Fitting a nanobody to a Ruminococcus oxidase family protein

The surface this nanobody covers is a patchwork of loops, short stretches of helix and a little strand, with leucines scattered among polar and charged side chains. It belongs to the target, a pyridoxamine 5'-phosphate oxidase family protein from Ruminococcus sp. YH-rum2234. Every structure and every change in binding described here comes from computation, with nothing measured.

Target sequence: MKEVYEFLKNCGTFYLATEENGQPHVRPFGAVCEFEGKLYIVTNNQKKVYRQMLKNGKVEICGMNNGKWIRVEGTVKEDLRREARVAMMENNTAALSSMYSVDDNLMTVLYFEGGTATIYSFTEEPKVIKM

Starting nanobody: DVQLVESGGGLVQPGGSLRLSCAASESIIKLYTMAWYRQGPGEQRELVAVINLIDRTAYADSVKGRFTISRDNAKNMVYLLMSNLRPEDTAVYYCNRNPKSPWGQGTQVTVSS

Structure prediction before any mutation:
Amino acid sequence: MKEVYEFLKNCGTFYLATEENGQPHVRPFGAVCEFEGKLYIVTNNQKKVYRQMLKNGKVEICGMNNGKWIRVEGTVKEDLRREARVAMMENNTAALSSMYSVDDNLMTVLYFEGGTATIYSFTEEPKVIKM
Amino acid sequence: DVQLVESGGGLVQPGGSLRLSCAASESIIKLYTMAWYRQGPGEQRELVAVINLIDRTAYADSVKGRFTISRDNAKNMVYLLMSNLRPEDTAVYYCNRNPKSPWGQGTQVTVSS
Repeated sequence: MKEVYEFLKNCGTFYLATEENGQPHVRPFGAVCEFEGKLYIVTNNQKKVYRQMLKNGKVEICGMNNGKWIRVEGTVKEDLRREARVAMMENNTAALSSMYSVDDNLMTVLYFEGGTATIYSFTEEPKVIKM
Repeated sequence: DVQLVESGGGLVQPGGSLRLSCAASESIIKLYTMAWYRQGPGEQRELVAVINLIDRTAYADSVKGRFTISRDNAKNMVYLLMSNLRPEDTAVYYCNRNPKSPWGQGTQVTVSS
């Protein structure tokens, strides 16, 4: 969804929560893209967060910007296609090109298969966006 | 460091088949996305096939439908089944979990009439 993507892009840094054996884990993320109408995130397939998401794809993102914040909840799945990695790299070249290349077997993209985004503020009713 | 040893290469006629094997020195295959790469004469090393932690796979367009990656976690092995081989598939084939890990010597596949 374009609005969700734009909100997260404008946050710069957002936070991804995962689960392992009942224990929540959270860490910063910085890159998003929209590809084929779905929201994509990127990680390194050597990290615990990758293993956690493959074991249990239920995640939540939180990001704050200009007194508003977003919560994105849903299920993520890995996209193994090269074109998905290319889309992420092209949309985030400055952030990613020193760390990854699209054929390095490290750079890994995942997408939200459906889900719900809610934008909050202190003054207005929450806005719910189905993804 | 984990050592990866590729084997199963050889000379084969066009249309033939080969199964490449990748043996790891430690029980690590189940923990990582594993991949096969190849490097033809004068070419850059290219990604050919991947298999992730839950056995989902993807292939380069040039080999899709002809190659199959698989693994056997109990034997700590990764395989590449190559069918309907073409002269363009001639290369040294390598497996790896992480491109920053040391590469093995690879196994030569030559497709020639």

Residues are numbered sequentially along each chain, without an antibody numbering scheme. At the start, the binder's CDR1 meets the target's Gln46, Tyr50 and Asn105. CDR2 covers helical Tyr50, Arg51 and Leu54, along with Glu78 and Leu80, while CDR3 and the framework engage the target loop from Asp103 to Leu106. Each design makes one replacement in the parent, the best binder so far, and is compared with it.

Tyr32→Ile, in CDR1, is predicted to weaken binding. The tyrosine rests against the target's Gln46, which isoleucine only grazes. The binder's Leu31 picks up a contact with target Arg51, but that apparently cannot make up for losing the broad ring.

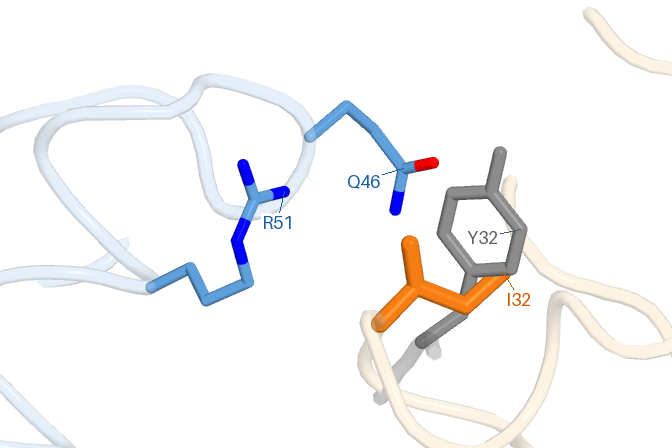
Tyr32→Ile with target Gln46 and Arg51, showing the old side chain in gray, the new one in orange and target residues in blue. Throughout, dashed lines are the polar contacts of just the one model drawn; a bond that most other predictions lack is treated as absent in the text.

Ala35→Gln, also in CDR1, ranks worse. Both side chains touch the target's Asn105, but with glutamine the framework residues Tyr37 and Leu47 lose their hold on target Asp103. The longer side chain may push that loop away.

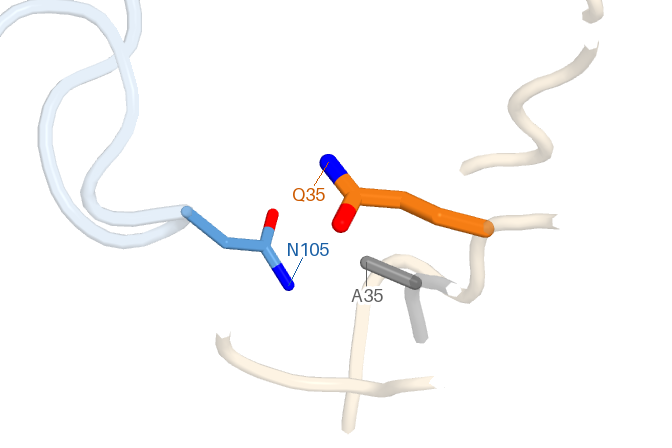
Ala35→Gln beside target Asn105.

With Leu53→Arg in CDR2, the modelled interaction gets weaker. Leucine nestles against the target's Tyr50, Arg51 and Leu54, whereas the arginine design has no reliable placement on the target. A positive charge probably suits neither the greasy surface nor the neighbouring Arg51.

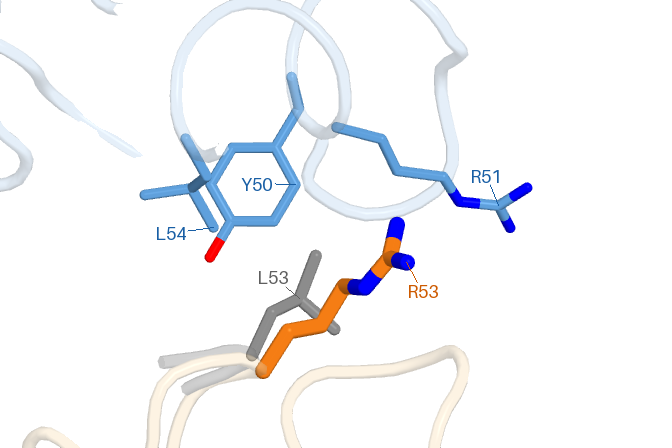
Leu53→Arg with target Tyr50, Arg51 and Leu54.

Next door, Asn52→Phe is predicted to be severely damaging. The asparagine hydrogen-bonds to the target's Glu78, something a phenyl ring cannot do. The modelled complex becomes uncertain, so either the missing bond or the added bulk could be responsible.

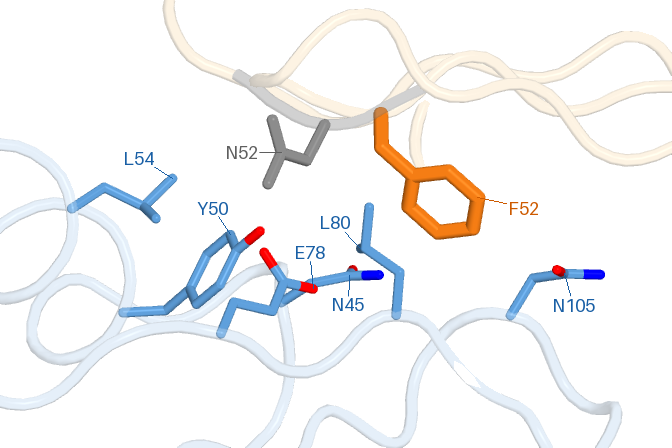
Asn52→Phe among target residues including Tyr50, Glu78 and Leu80.

Asn52→Val also ranks far worse, again without a dependable binding arrangement. Valine is close to asparagine in size but offers the target's Glu78 no hydrogen bond donor, which suggests that polarity matters here.

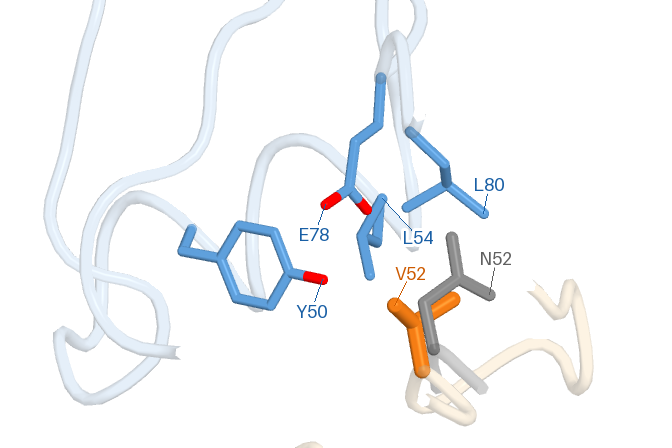
Asn52→Val with target Tyr50, Leu54, Glu78 and Leu80.

Arg56→Lys, further along CDR2, is predicted to be tolerated, with no real gain or loss. Arginine's hydrogen bond to the backbone of target Glu78 gives way to a faint contact with Leu80, and the binder's Leu53 slips off target Leu54. Neither contact seems essential, and the starting nanobody remains the parent.

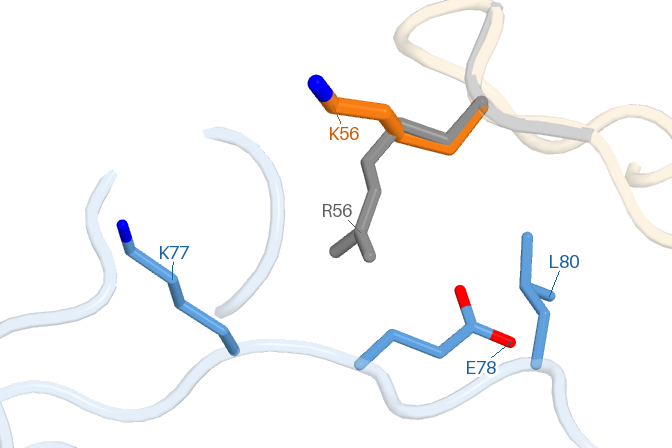
Arg56→Lys near target Lys77, Glu78 and Leu80.

Ser101→Arg, in CDR3, is predicted to strengthen binding and becomes the new parent. Neither side chain holds a steady contact with the target at this stage, so the effect may be indirect. The binder's Tyr37 gains a hydrogen bond to the backbone of target Asn105, and its Lys100 settles against target Leu106. Meanwhile, the backbone of binder Arg97 switches its hydrogen bond from Asn105 to Gln46.

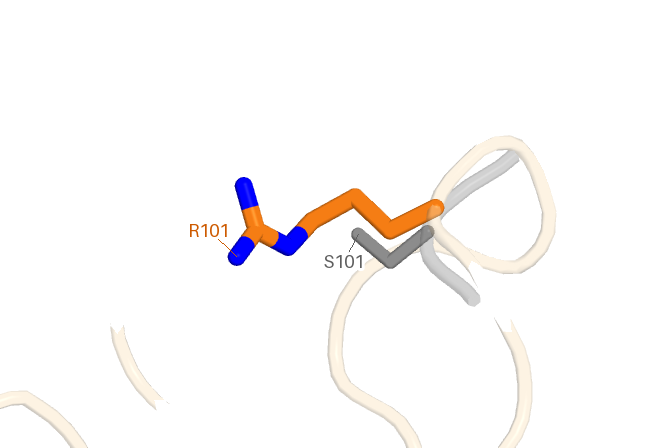
Ser101→Arg, with no target residue close enough to be drawn.

Tyr32→Leu underperforms this parent in silico. Like isoleucine, leucine hardly reaches the target's Gln46. The backbone bond of binder Arg97 reverts to Asn105, Tyr37 loses its bond to that target residue, and binder Asn98 loses its contact with Gln46. Tyrosine's reach and flat face seem to serve better than an aliphatic side chain.

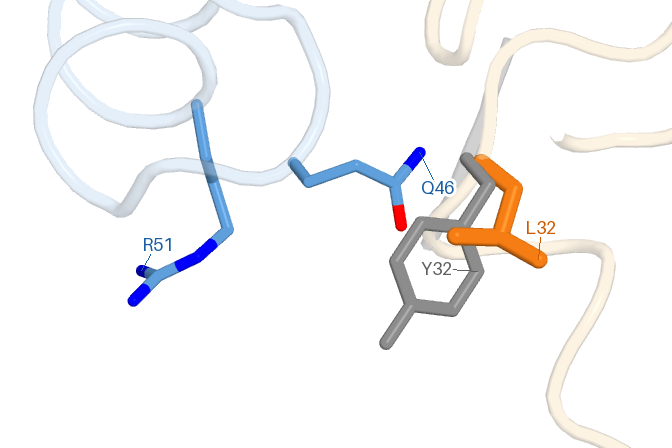
Tyr32→Leu with target Gln46 and Arg51.

Val50→Trp, in CDR2, is predicted to weaken binding sharply. Valine only brushes the target's Leu80 and Asn105, and with tryptophan the binder cannot be placed with confidence. Light contact evidently need not mean enough room for a double ring.

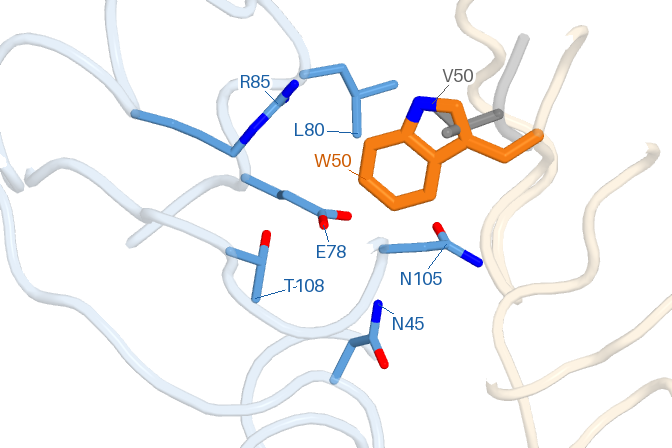
Val50→Trp among target residues including Leu80, Arg85 and Asn105.

The modelled interaction also gets much weaker with Thr33→Tyr in CDR1. Threonine hydrogen-bonds to the target's Tyr50 and, through its backbone, to Asn105. The tyrosine design yields no trustworthy complex. It keeps a hydroxyl, but on a long ring that probably cannot fit where threonine sits.

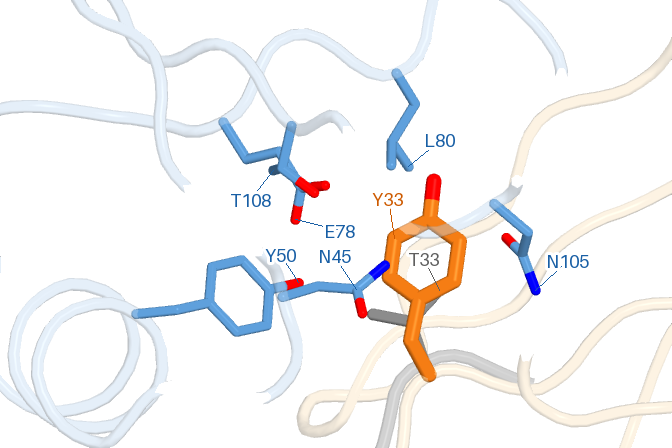
Thr33→Tyr among target residues including Asn45, Tyr50 and Asn105.

Ala58→Thr, in CDR2, ranks far worse. Both residues lie against the target's Leu80, and the binder even adds contacts through Leu31, Asn52 and Arg56, with target Arg51, Leu54 and Leu80 respectively. However, Thr33 loses its backbone bond to target Asn105, Ala35 parts from that residue, and Tyr37 loses its bond to the backbone of target Asp103. The branched side chain may tilt the binder off this loop.

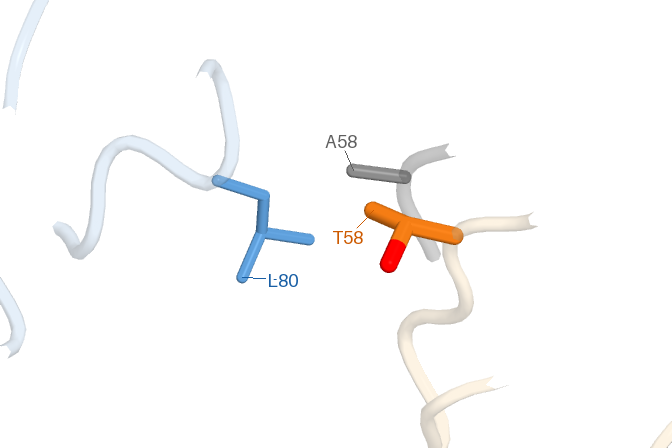
Ala58→Thr beside target Leu80.

Asn98→Gly, in CDR3, is predicted to be advantageous and joins Arg101 in the parent. Asparagine leans on the target's Gln46, while glycine just skims Gln46 and Asn105. The binder also loses a hydrogen bond from Arg97 to Gln46 and the contact of Lys100 with target Leu106. The contacts do not explain the gain, though glycine might let the loop bend more comfortably.

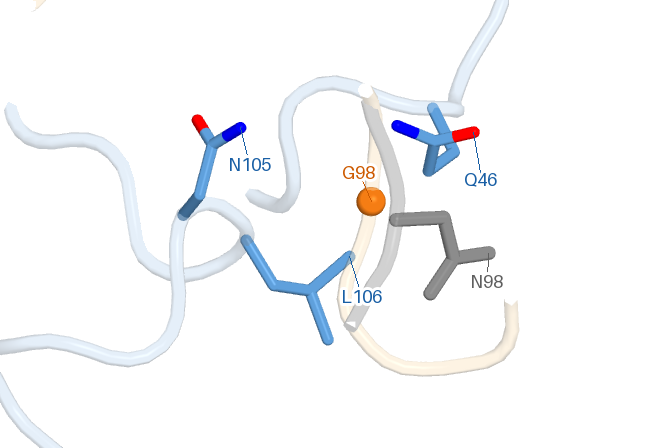
Asn98→Gly with target Gln46, Asn105 and Leu106.

Arg56→Ser leaves predicted binding about the same, and the parent keeps its arginine. As with lysine, the bond to the backbone of target Glu78 disappears and only a slight touch on Leu80 remains. Neither length nor charge appears to count for much here.

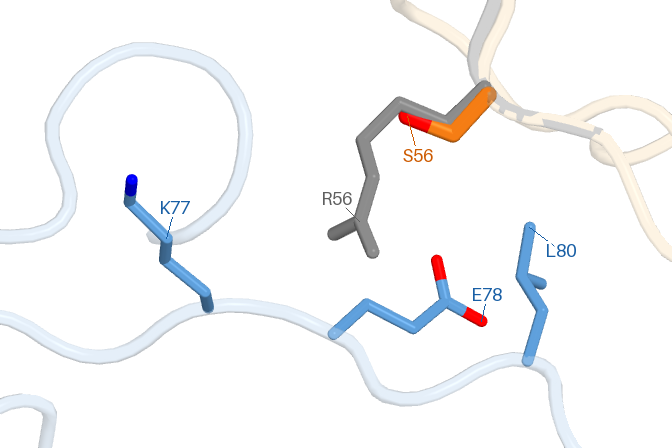
Arg56→Ser near target Lys77, Glu78 and Leu80.

Asn52→Tyr underperforms badly in silico. In the current parent, asparagine both bonds to the target's Glu78 and touches Leu80, while tyrosine leaves the complex poorly defined. Together with phenylalanine and valine, this suggests that the position needs a side chain that is both compact and polar.

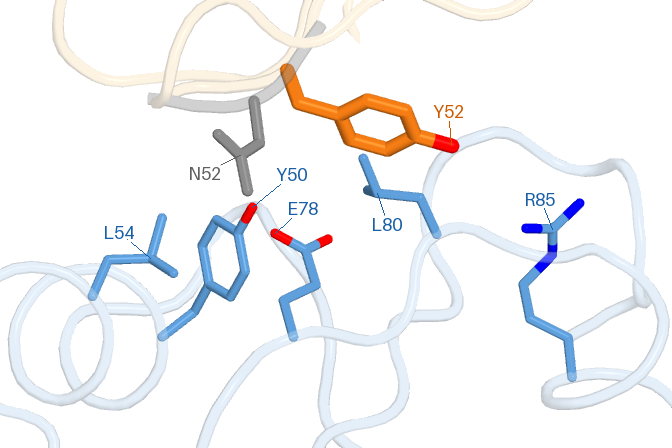
Asn52→Tyr among target residues including Glu78, Leu80 and Arg85.

Pro99→Ser, in CDR3, outperforms the parent in silico and is kept. Proline rests on the target's Leu106. Serine lies against target Asp104 instead and hydrogen-bonds to its backbone through both side chain and main chain. Proline has neither a hydroxyl nor a backbone NH, which plausibly accounts for the gain. The binder's Lys100 returns to Leu106, although its Asn96 loses a bond to target Asn105.

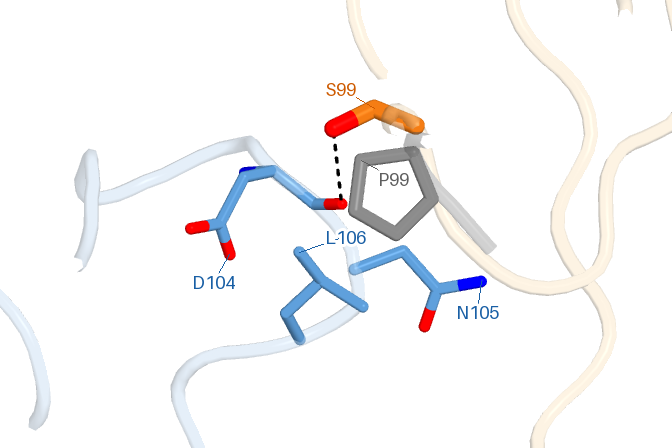
Pro99→Ser with target Asp104, Asn105 and Leu106.

The best design is therefore Asn98→Gly + Pro99→Ser + Ser101→Arg, all in CDR3. It ranks far better than the start and has a confidently predicted interface, in which Arg101 now hydrogen-bonds to the target's Gln46 and Lys100 to the backbone of target Met99.

Final nanobody: DVQLVESGGGLVQPGGSLRLSCAASESIIKLYTMAWYRQGPGEQRELVAVINLIDRTAYADSVKGRFTISRDNAKNMVYLLMSNLRPEDTAVYYCNRGSKRPWGQGTQVTVSS

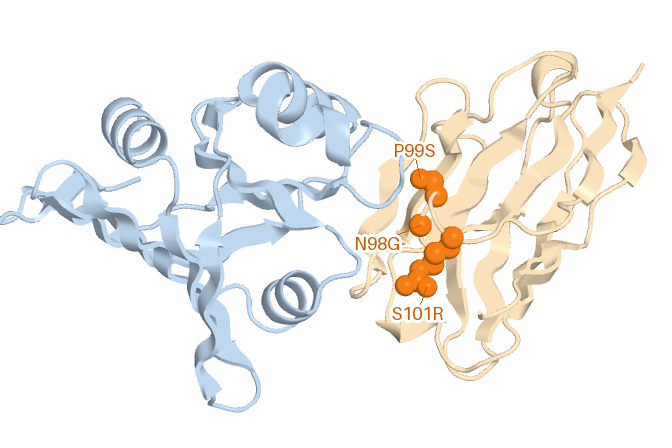
The whole final complex, with the target in pale blue, the binder in pale orange and the changed side chains as orange spheres.

For this target, the predictions favor a binder that stays close to the loop from Asp103 to Leu106, with binder Thr33, Tyr37 and Ser99 supplying hydrogen bonds. They favor short polar side chains facing the target's Tyr50 and Glu78 (Thr33 and Asn52), an aromatic ring against its Gln46 (Tyr32), and a hydrophobic residue on its helix (Leu53). In CDR3 they prefer glycine at 98 and arginine at 101, for less certain reasons, while binder position 56 is forgiving. The replacements they disfavor add bulk at binder positions 33, 35, 50 or 58, put a ring or a nonpolar side chain at 52, trade the ring at 32 for an aliphatic group, or bring a positive charge to 53.